The target is bacterial mannose-1-phosphate guanylyltransferase 1.

Target sequence: MREPVQRVAKPWGHELLIAHTESYVGKILVIEPGEALSLQLHRVKDETFHVVRGEIELVVEEEGVLVAQPLRPGESYRVPAGTRHRMIAGPEGCELFEVSTPHLEDVVRLEDRYGRS

Starting minibinder: RLSLAEQVREMRRAIRRRVRGLGASDLTLRLNERRGSARFTFRAGERSEQMIIKLQRDLDDRQSYRRRKLAVQHAVLFVRYLARLARADAAR

Predicted starting complex, target first:
């Protein structure tokens, strides 16, 4: 059965929700040049980002310390539950695949640059 | 063309300028030349935090500048976050 792709507008760009079942979620994140997502974590959601186009600067918690590093096309990064993370798109923007466990609304935003600072 | 040490000094000045007045103190940005990284630390109220910024040696000047700008932006956003939490602590 065909399902329409749901487009969700975001202040940094948009998401395409391409799969949502009881077992998994798939999204495409389209992030405009230089835009930053929230610093956030997930209580139970386990997800992997894969860069399709562009480059990002990924901030991710490794052993209790936030580490800033690039992620380039063809690279993936798994973010287990409870891991603080944020992404900033490089100067050409970026497109990411996100695959995850089916916890679509499981987000704890620690910092949101669009109105909390 | 900037050495790693010069890049770190430039980033430290940019961070200090952009976070002035946010309630952050004890800001340090220290180069670990062997690892090619810099450790950013600061305090806001009773809270403290750190961030490791991985540096890259082989970037041309434009790429290097762009990377430093993104790293500075991450650091500044992190200071805003911790300062907001510290203000919330004081309001309780």
């Amino acid at each position: 059965m065909r399902e329409p792709v749901q487009r969700v507008a975001k202040p940094w760009g948009h998401e395409l929700l391409i799969a949502h079942t009881e077992s998994y979620v798939g999204k495409i994140l389209v992030i405009e040049p230089g835009e930053a997502l929230s610093l956030q974590l997930h209580r139970v959601k386990d997800e992997t980002f894969h860069v399709v186009r562009g480059e990002i600067e990924l901030v991710v918690e490794e052993e209790g310390v936030l580490v800033a590093q690039p992620l380039r096309p063809g690279e993936s990064y798994r973010v287990p539950a409870g891991t603080r993370h944020r992404m900033i798109a490089g100067p050409e923007g970026c497109e990411l695949f996100e695959v995850s466990t089916p916890h679509l609304e499981d987000v704890v935003r620690l910092e949101d640059r669009y109105g909390r600072s | 063309r900037l050495s790693l040490a010069e890049q770190v000094r430039e980033m430290r000045r940019a961070i200090r300028r952009r976070v002035r007045g946010l309630g952050a103190s004890d800001l340090t940005l220290r180069l670990n030349e062997r690892r090619g990284s810099a450790r950013f630390t600061f305090r806001a109220g009773e809270r403290s935090e750190q961030m490791i910024i991985k540096l890259q040696r082989d970037l041309d000047d434009r790429q290097s500048y762009r990377r430093r700008k993104l790293a500075v932006q991450h650091a500044v956003l992190f200071v805003r976050y911790l300062a907001r939490l510290a203000r919330a602590d004081a309001a309780r």

All structures and outcomes here are computed from models of the binding interface, and none is measured.

## Design 1: K54R and Q73E

With K54R and Q73E in the binder, the predicted interaction with the target is strengthened. On strand 3, R54 keeps the lysine's contacts with target V67, A68 and Q69 and adds a salt bridge to target E62. On helix 2, E73 still rests against target I88 and now pairs with target R113. Either charge pair could explain the gain, and both changes carry forward as the working design.

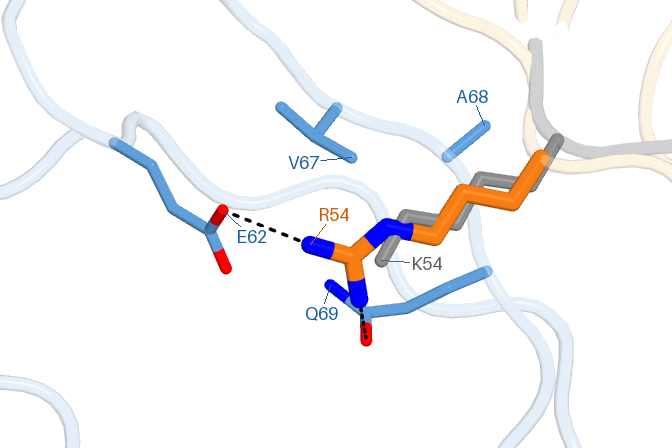
K54R with target E62, V67, A68 and Q69, showing the old side chain in gray, the new one in orange and target residues in blue. Each close-up shows one of several predicted models, with close polar atoms joined by dashes; the text goes by what most predictions agree on, which may be fewer bonds.

## Design 2: A71Q and Y81F

The predicted call on A71Q with Y81F is much reduced binding. In the working design's helix 2, A71 grazes target E57, while Y81 lies against target L39, L110 and E111. The variant cannot be placed reliably on the target. Crowding by glutamine or loss of the tyrosine hydroxyl might be responsible, but the pair does not separate them.

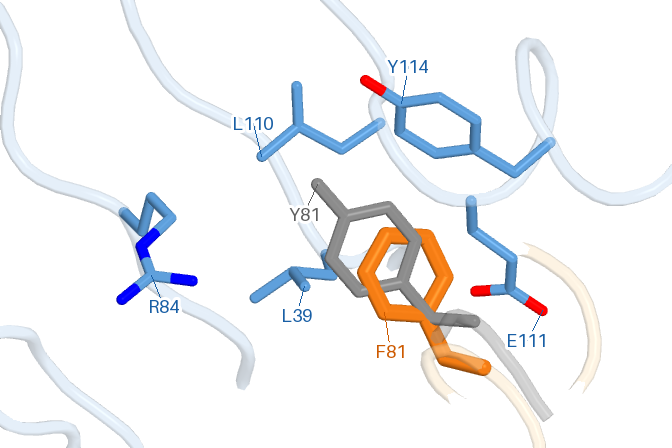
Y81F with target L39, R84, L110, E111 and Y114.

## Design 3: Y81V

Y81V is a large predicted loss for binding. The model settles on no dependable arrangement, so there are no new contacts to inspect. Valine is probably too short to cover target L39, L110 and E111 as tyrosine does.

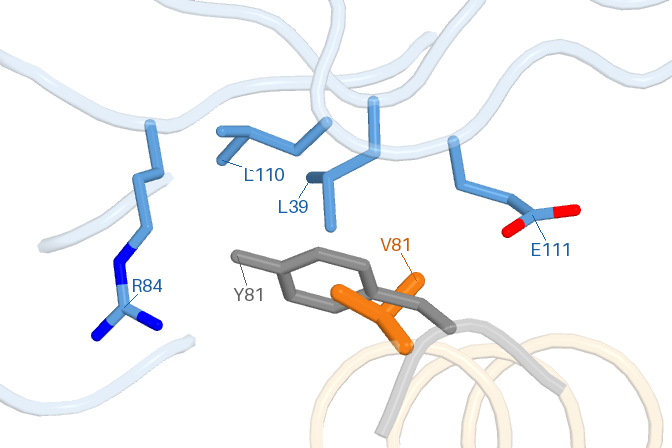
Y81V beside target L39, R84, L110 and E111.

## Design 4: H74V

H74V, in the binder's helix 2, is predicted to strongly disfavor binding. H74 hydrogen-bonds to target R86 and the backbone of target E57 while nestling against target V59, M87 and I88. Valine's side chain cannot form those bonds, which may be why no trustworthy complex emerges.

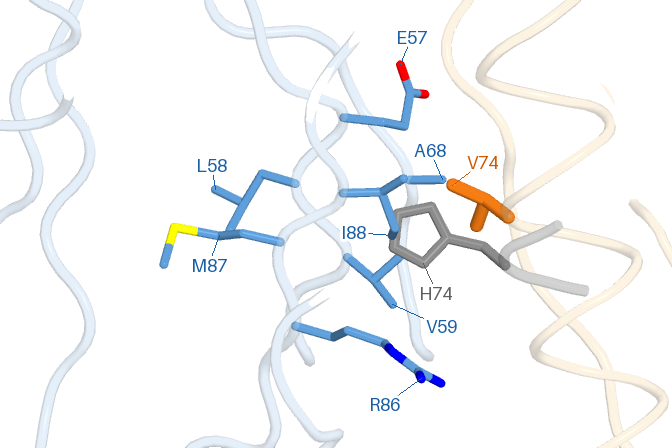
H74V among target E57, V59, R86, M87 and I88.

## Design 5: H74R

In the H74R variant, the modelled interaction is greatly weakened, and the binder's placement is again uncertain. Arginine can donate hydrogen bonds, but it is likely too long for the histidine's niche, and it would bring positive charge near target R86.

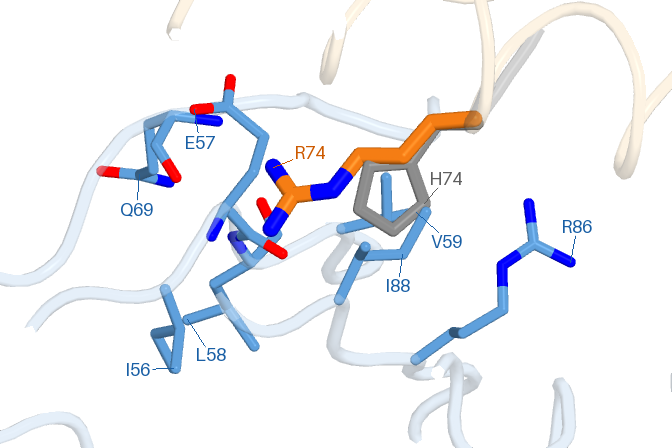
H74R laid onto the working design's pose, with target E57, V59, R86 and I88.

## Design 6: M51L

For M51L, the prediction is greatly enhanced binding. On strand 3, methionine contacts only target L66, whereas leucine also reaches target V59 and V67. Its branched shape seems to fit this hydrophobic strand surface better.

Other contacts shift too. Binder E49, L77 and F78 pick up target L66, E111 and L39, respectively, while binder Q50, Q56 and E73 ease away from target V65, P70 and I88. M51L joins the working design.

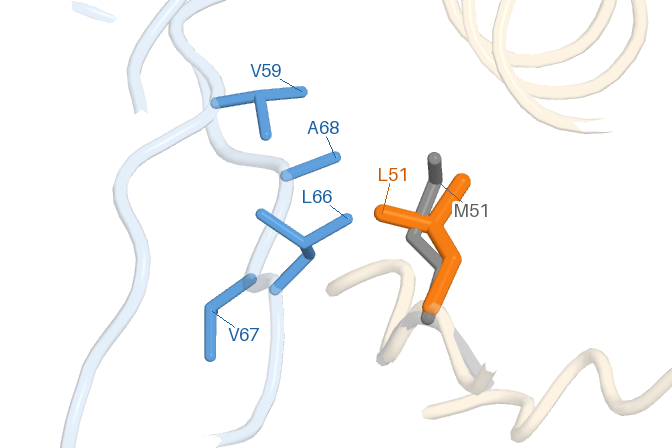
M51L with target V59, L66, V67 and A68.

## Design 7: H74Q

H74Q is a large loss for computed binding. Glutamine hydrogen-bonds to the backbones of target E57 and R86, but gives up the ring's packing against target R86 and M87. The contacts just gained by binder E49, L77 and F78 also disappear. Hydrogen bonding alone appears insufficient here without histidine's shape.

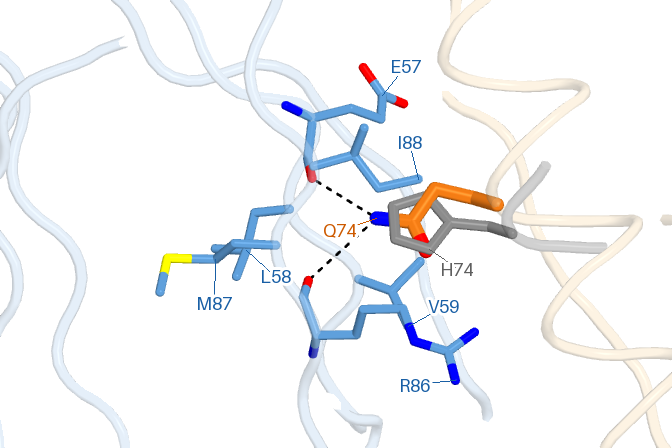
H74Q among target E57, V59, R86, M87 and I88.

## Design 8: Q56H and R80E

Together, Q56H and R80E strongly disfavor binding in the model. Loop residue 56 trades a hydrogen bond to target R72 for contact with target P70. On helix 2, R80 only brushes target E111, and E80 has no lasting partner. Binder R84 also loses its hydrogen bond to the backbone of target L110. The missing bonds or the added negative charge near target E111 could matter, so neither change can be singled out.

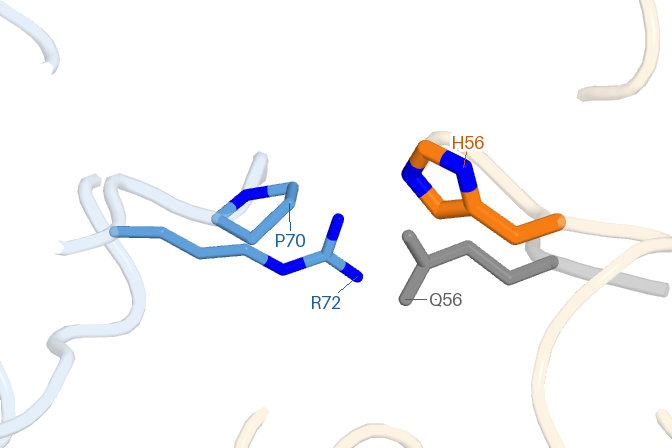
Q56H beside target P70 and R72.

## Design 9: L77E

In the L77E variant, the predicted interaction is much weaker. Leucine on helix 2 leans against target R86, E111 and D112. Glutamate forms salt bridges with target R86 and R113, but no longer packs against the acidic pair. The bridges presumably fail to repay the lost packing and the cost of putting a carboxylate near other acids.

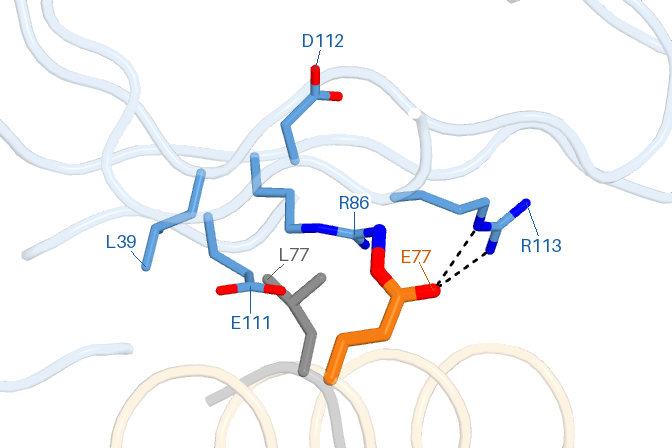
L77E with target R86, E111, D112 and R113.

## Design 10: I52F

The computed call on I52F is sharply reduced binding. Either residue on strand 3 contacts target V65 and V67 and pairs through its backbone with target L66 and A68. Elsewhere, binder L70 gains target G90 and binder L77 loses target E111. These small shifts do not explain so large a drop, though β-branched isoleucine may suit the strand better.

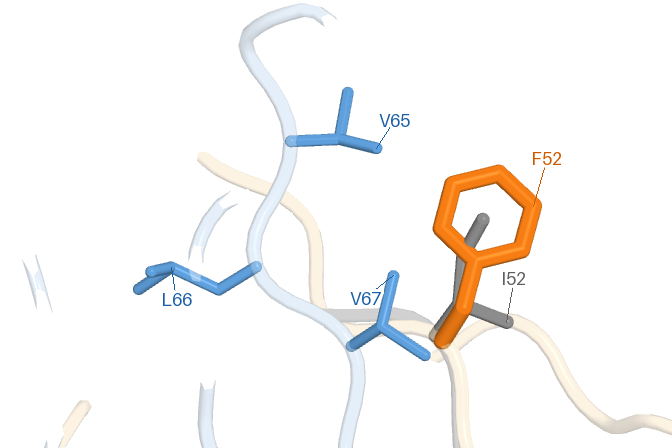
I52F against target V65, L66 and V67.

## Design 11: Y81V with L51 in place

Y81V, now made on the design carrying L51, is again a large predicted loss. This time the contacts can be read: valine keeps target E111 but misses target L39 and L110. Binder H74 also loses its bond to the target E57 backbone and its packing with target R86 and M87. Tyrosine may therefore help seat this whole stretch of helix 2.

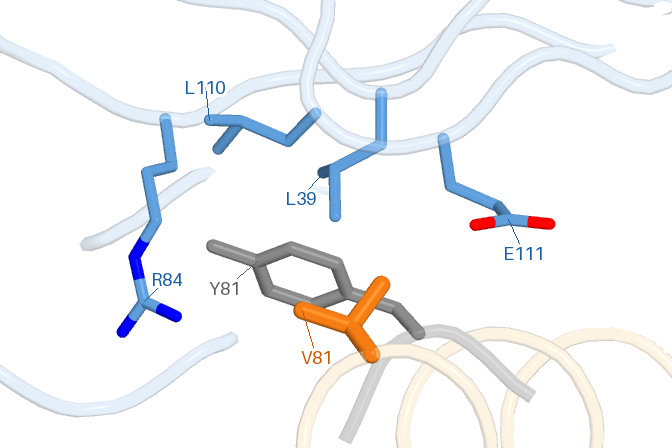
Y81V with target L39, R84, L110 and E111.

## Design 12: Q56R and L70H

Q56R in the loop and L70H in helix 2 together disfavor predicted binding. R56 touches target P70, but replaces the hydrogen bond to target R72 with a close approach of like charges. H70 keeps leucine's contacts with target E57 and I88. Repulsion is a plausible cause, although a cost from the more polar histidine cannot be excluded.

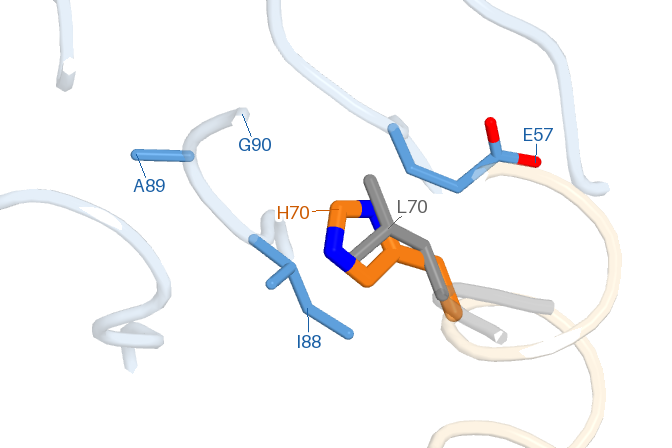
L70H near target E57, I88, A89 and G90.

## Design 13: L51M and E73Q

With L51M and E73Q, the modelled interaction is greatly weakened, and no reliable bound structure results. Both changes restore starting residues. In the working design, L51 covers target V59, L66 and V67, while E73 only skims target R86, I88 and R113. A cost from losing leucine would agree with design 6, but removing the charge may contribute too.

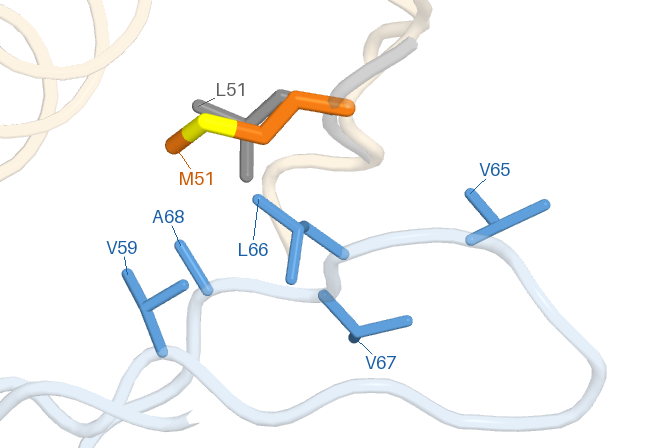
L51M with target V59, L66 and V67.

## Design 14: L77F

For L77F, the predicted call is enhanced binding. Phenylalanine keeps target R86 and E111, lets go of target D112 and reaches target L39. Binder R84 also settles against target E111. The broader, uncharged ring probably spans the gap between that leucine and the aliphatic parts of the charged side chains. L77F is added to the working design.

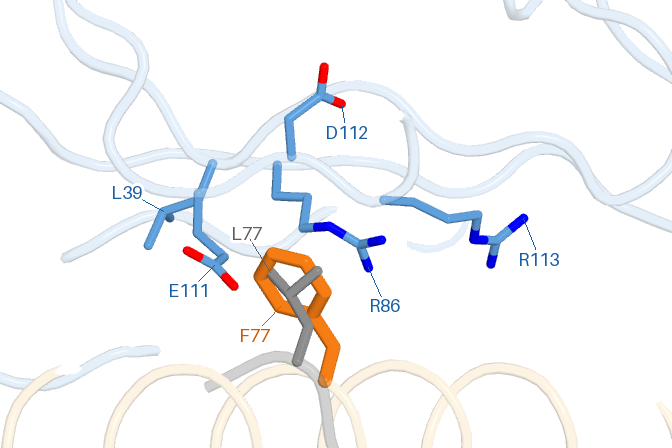
L77F among target L39, R86, E111 and D112.

## Design 15: E10I and H74A

E10I with H74A is a large loss for predicted binding. Position 10, on helix 1, makes no persistent target contact with either side chain. A74 loses histidine's hydrogen bonds and hardly reaches target E57, V59, A68 and I88. Binder L51 and F78 also lose target V59 and L39, respectively, suggesting that the interface loosens around the vacancy.

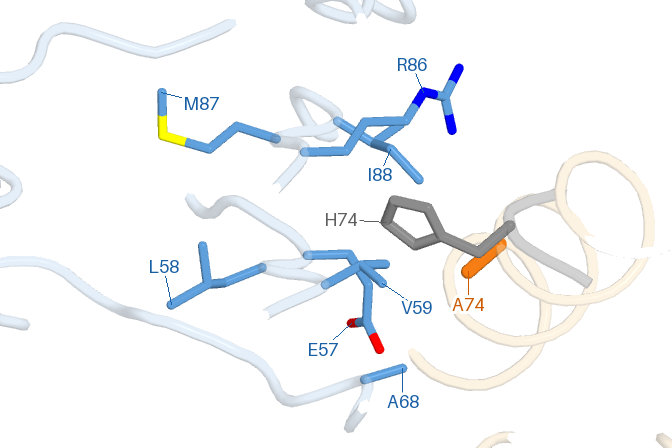
H74A with target E57, V59, A68, R86 and I88.

## Design 16: H74A

H74A alone disfavors binding in the model. Alanine again makes only glancing contact, binder L51 loses target V59, and binder E49 loses its salt bridge to target R84. Removing histidine is thus enough to cause a drop. The steeper fall in design 15 hints at an added cost from E10I, which no direct contact explains.

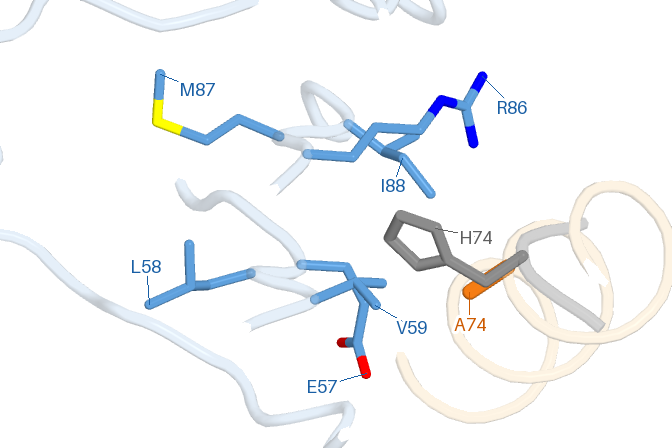
H74A beside target E57, V59, R86, M87 and I88.

## Design 17: S3T

In the S3T variant, the predicted interaction is essentially preserved. Neither serine nor threonine engages the target from this N-terminal loop, so the extra methyl group likely has little to act on. The working design keeps S3.

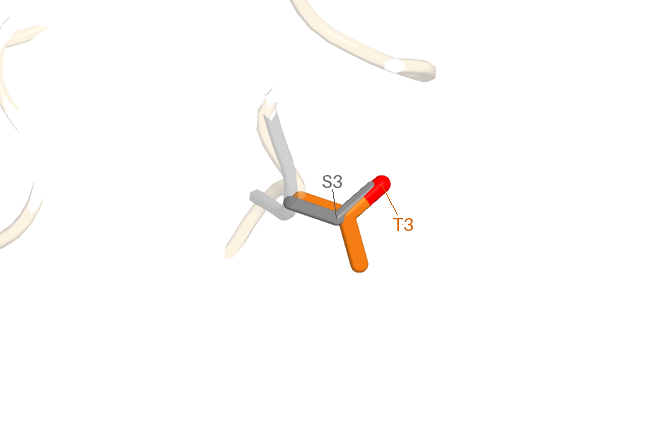
S3T, with no target residue close enough to be drawn.

## The final design and what the target wants

The best overall is design 14, which carries M51L, K54R, Q73E and L77F. Its interface is modelled with confidence, and it is predicted to bind far better than the start.

Final sequence: RLSLAEQVREMRRAIRRRVRGLGASDLTLRLNERRGSARFTFRAGERSEQLIIRLQRDLDDRQSYRRRKLAVEHAVFFVRYLARLARADAAR

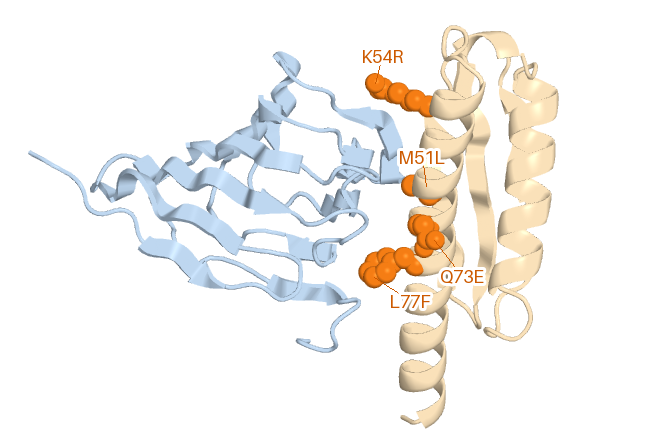
The whole final complex, with the target in pale blue, the binder in pale orange and side chains that differ from the start as orange spheres.

The predictions favor a binder that pairs strand 3 with the target backbone at L66 and A68 and lays helix 2 over the neighboring strands. On the binder strand, they prefer branched aliphatic side chains: leucine over methionine at 51, and isoleucine over phenylalanine at 52. Binder R54 and E73 are favored as a pair, though of their salt bridges only the one from R54 to target E62 persists.

On the helix, histidine at 74 beats every replacement tried, apparently because it combines hydrogen bonding with a snug fit among target E57, V59, R86, M87 and I88. Positions 77 and 81 do best with phenylalanine and tyrosine, whose rings cover the patch around target L39 and E111.

The predictions argue against replacing binder H74, shrinking Y81 or putting an acid at 77, even one that forms salt bridges. They also lean toward keeping binder Q56 as a neutral hydrogen-bond partner for target R72, although that evidence comes only from paired changes.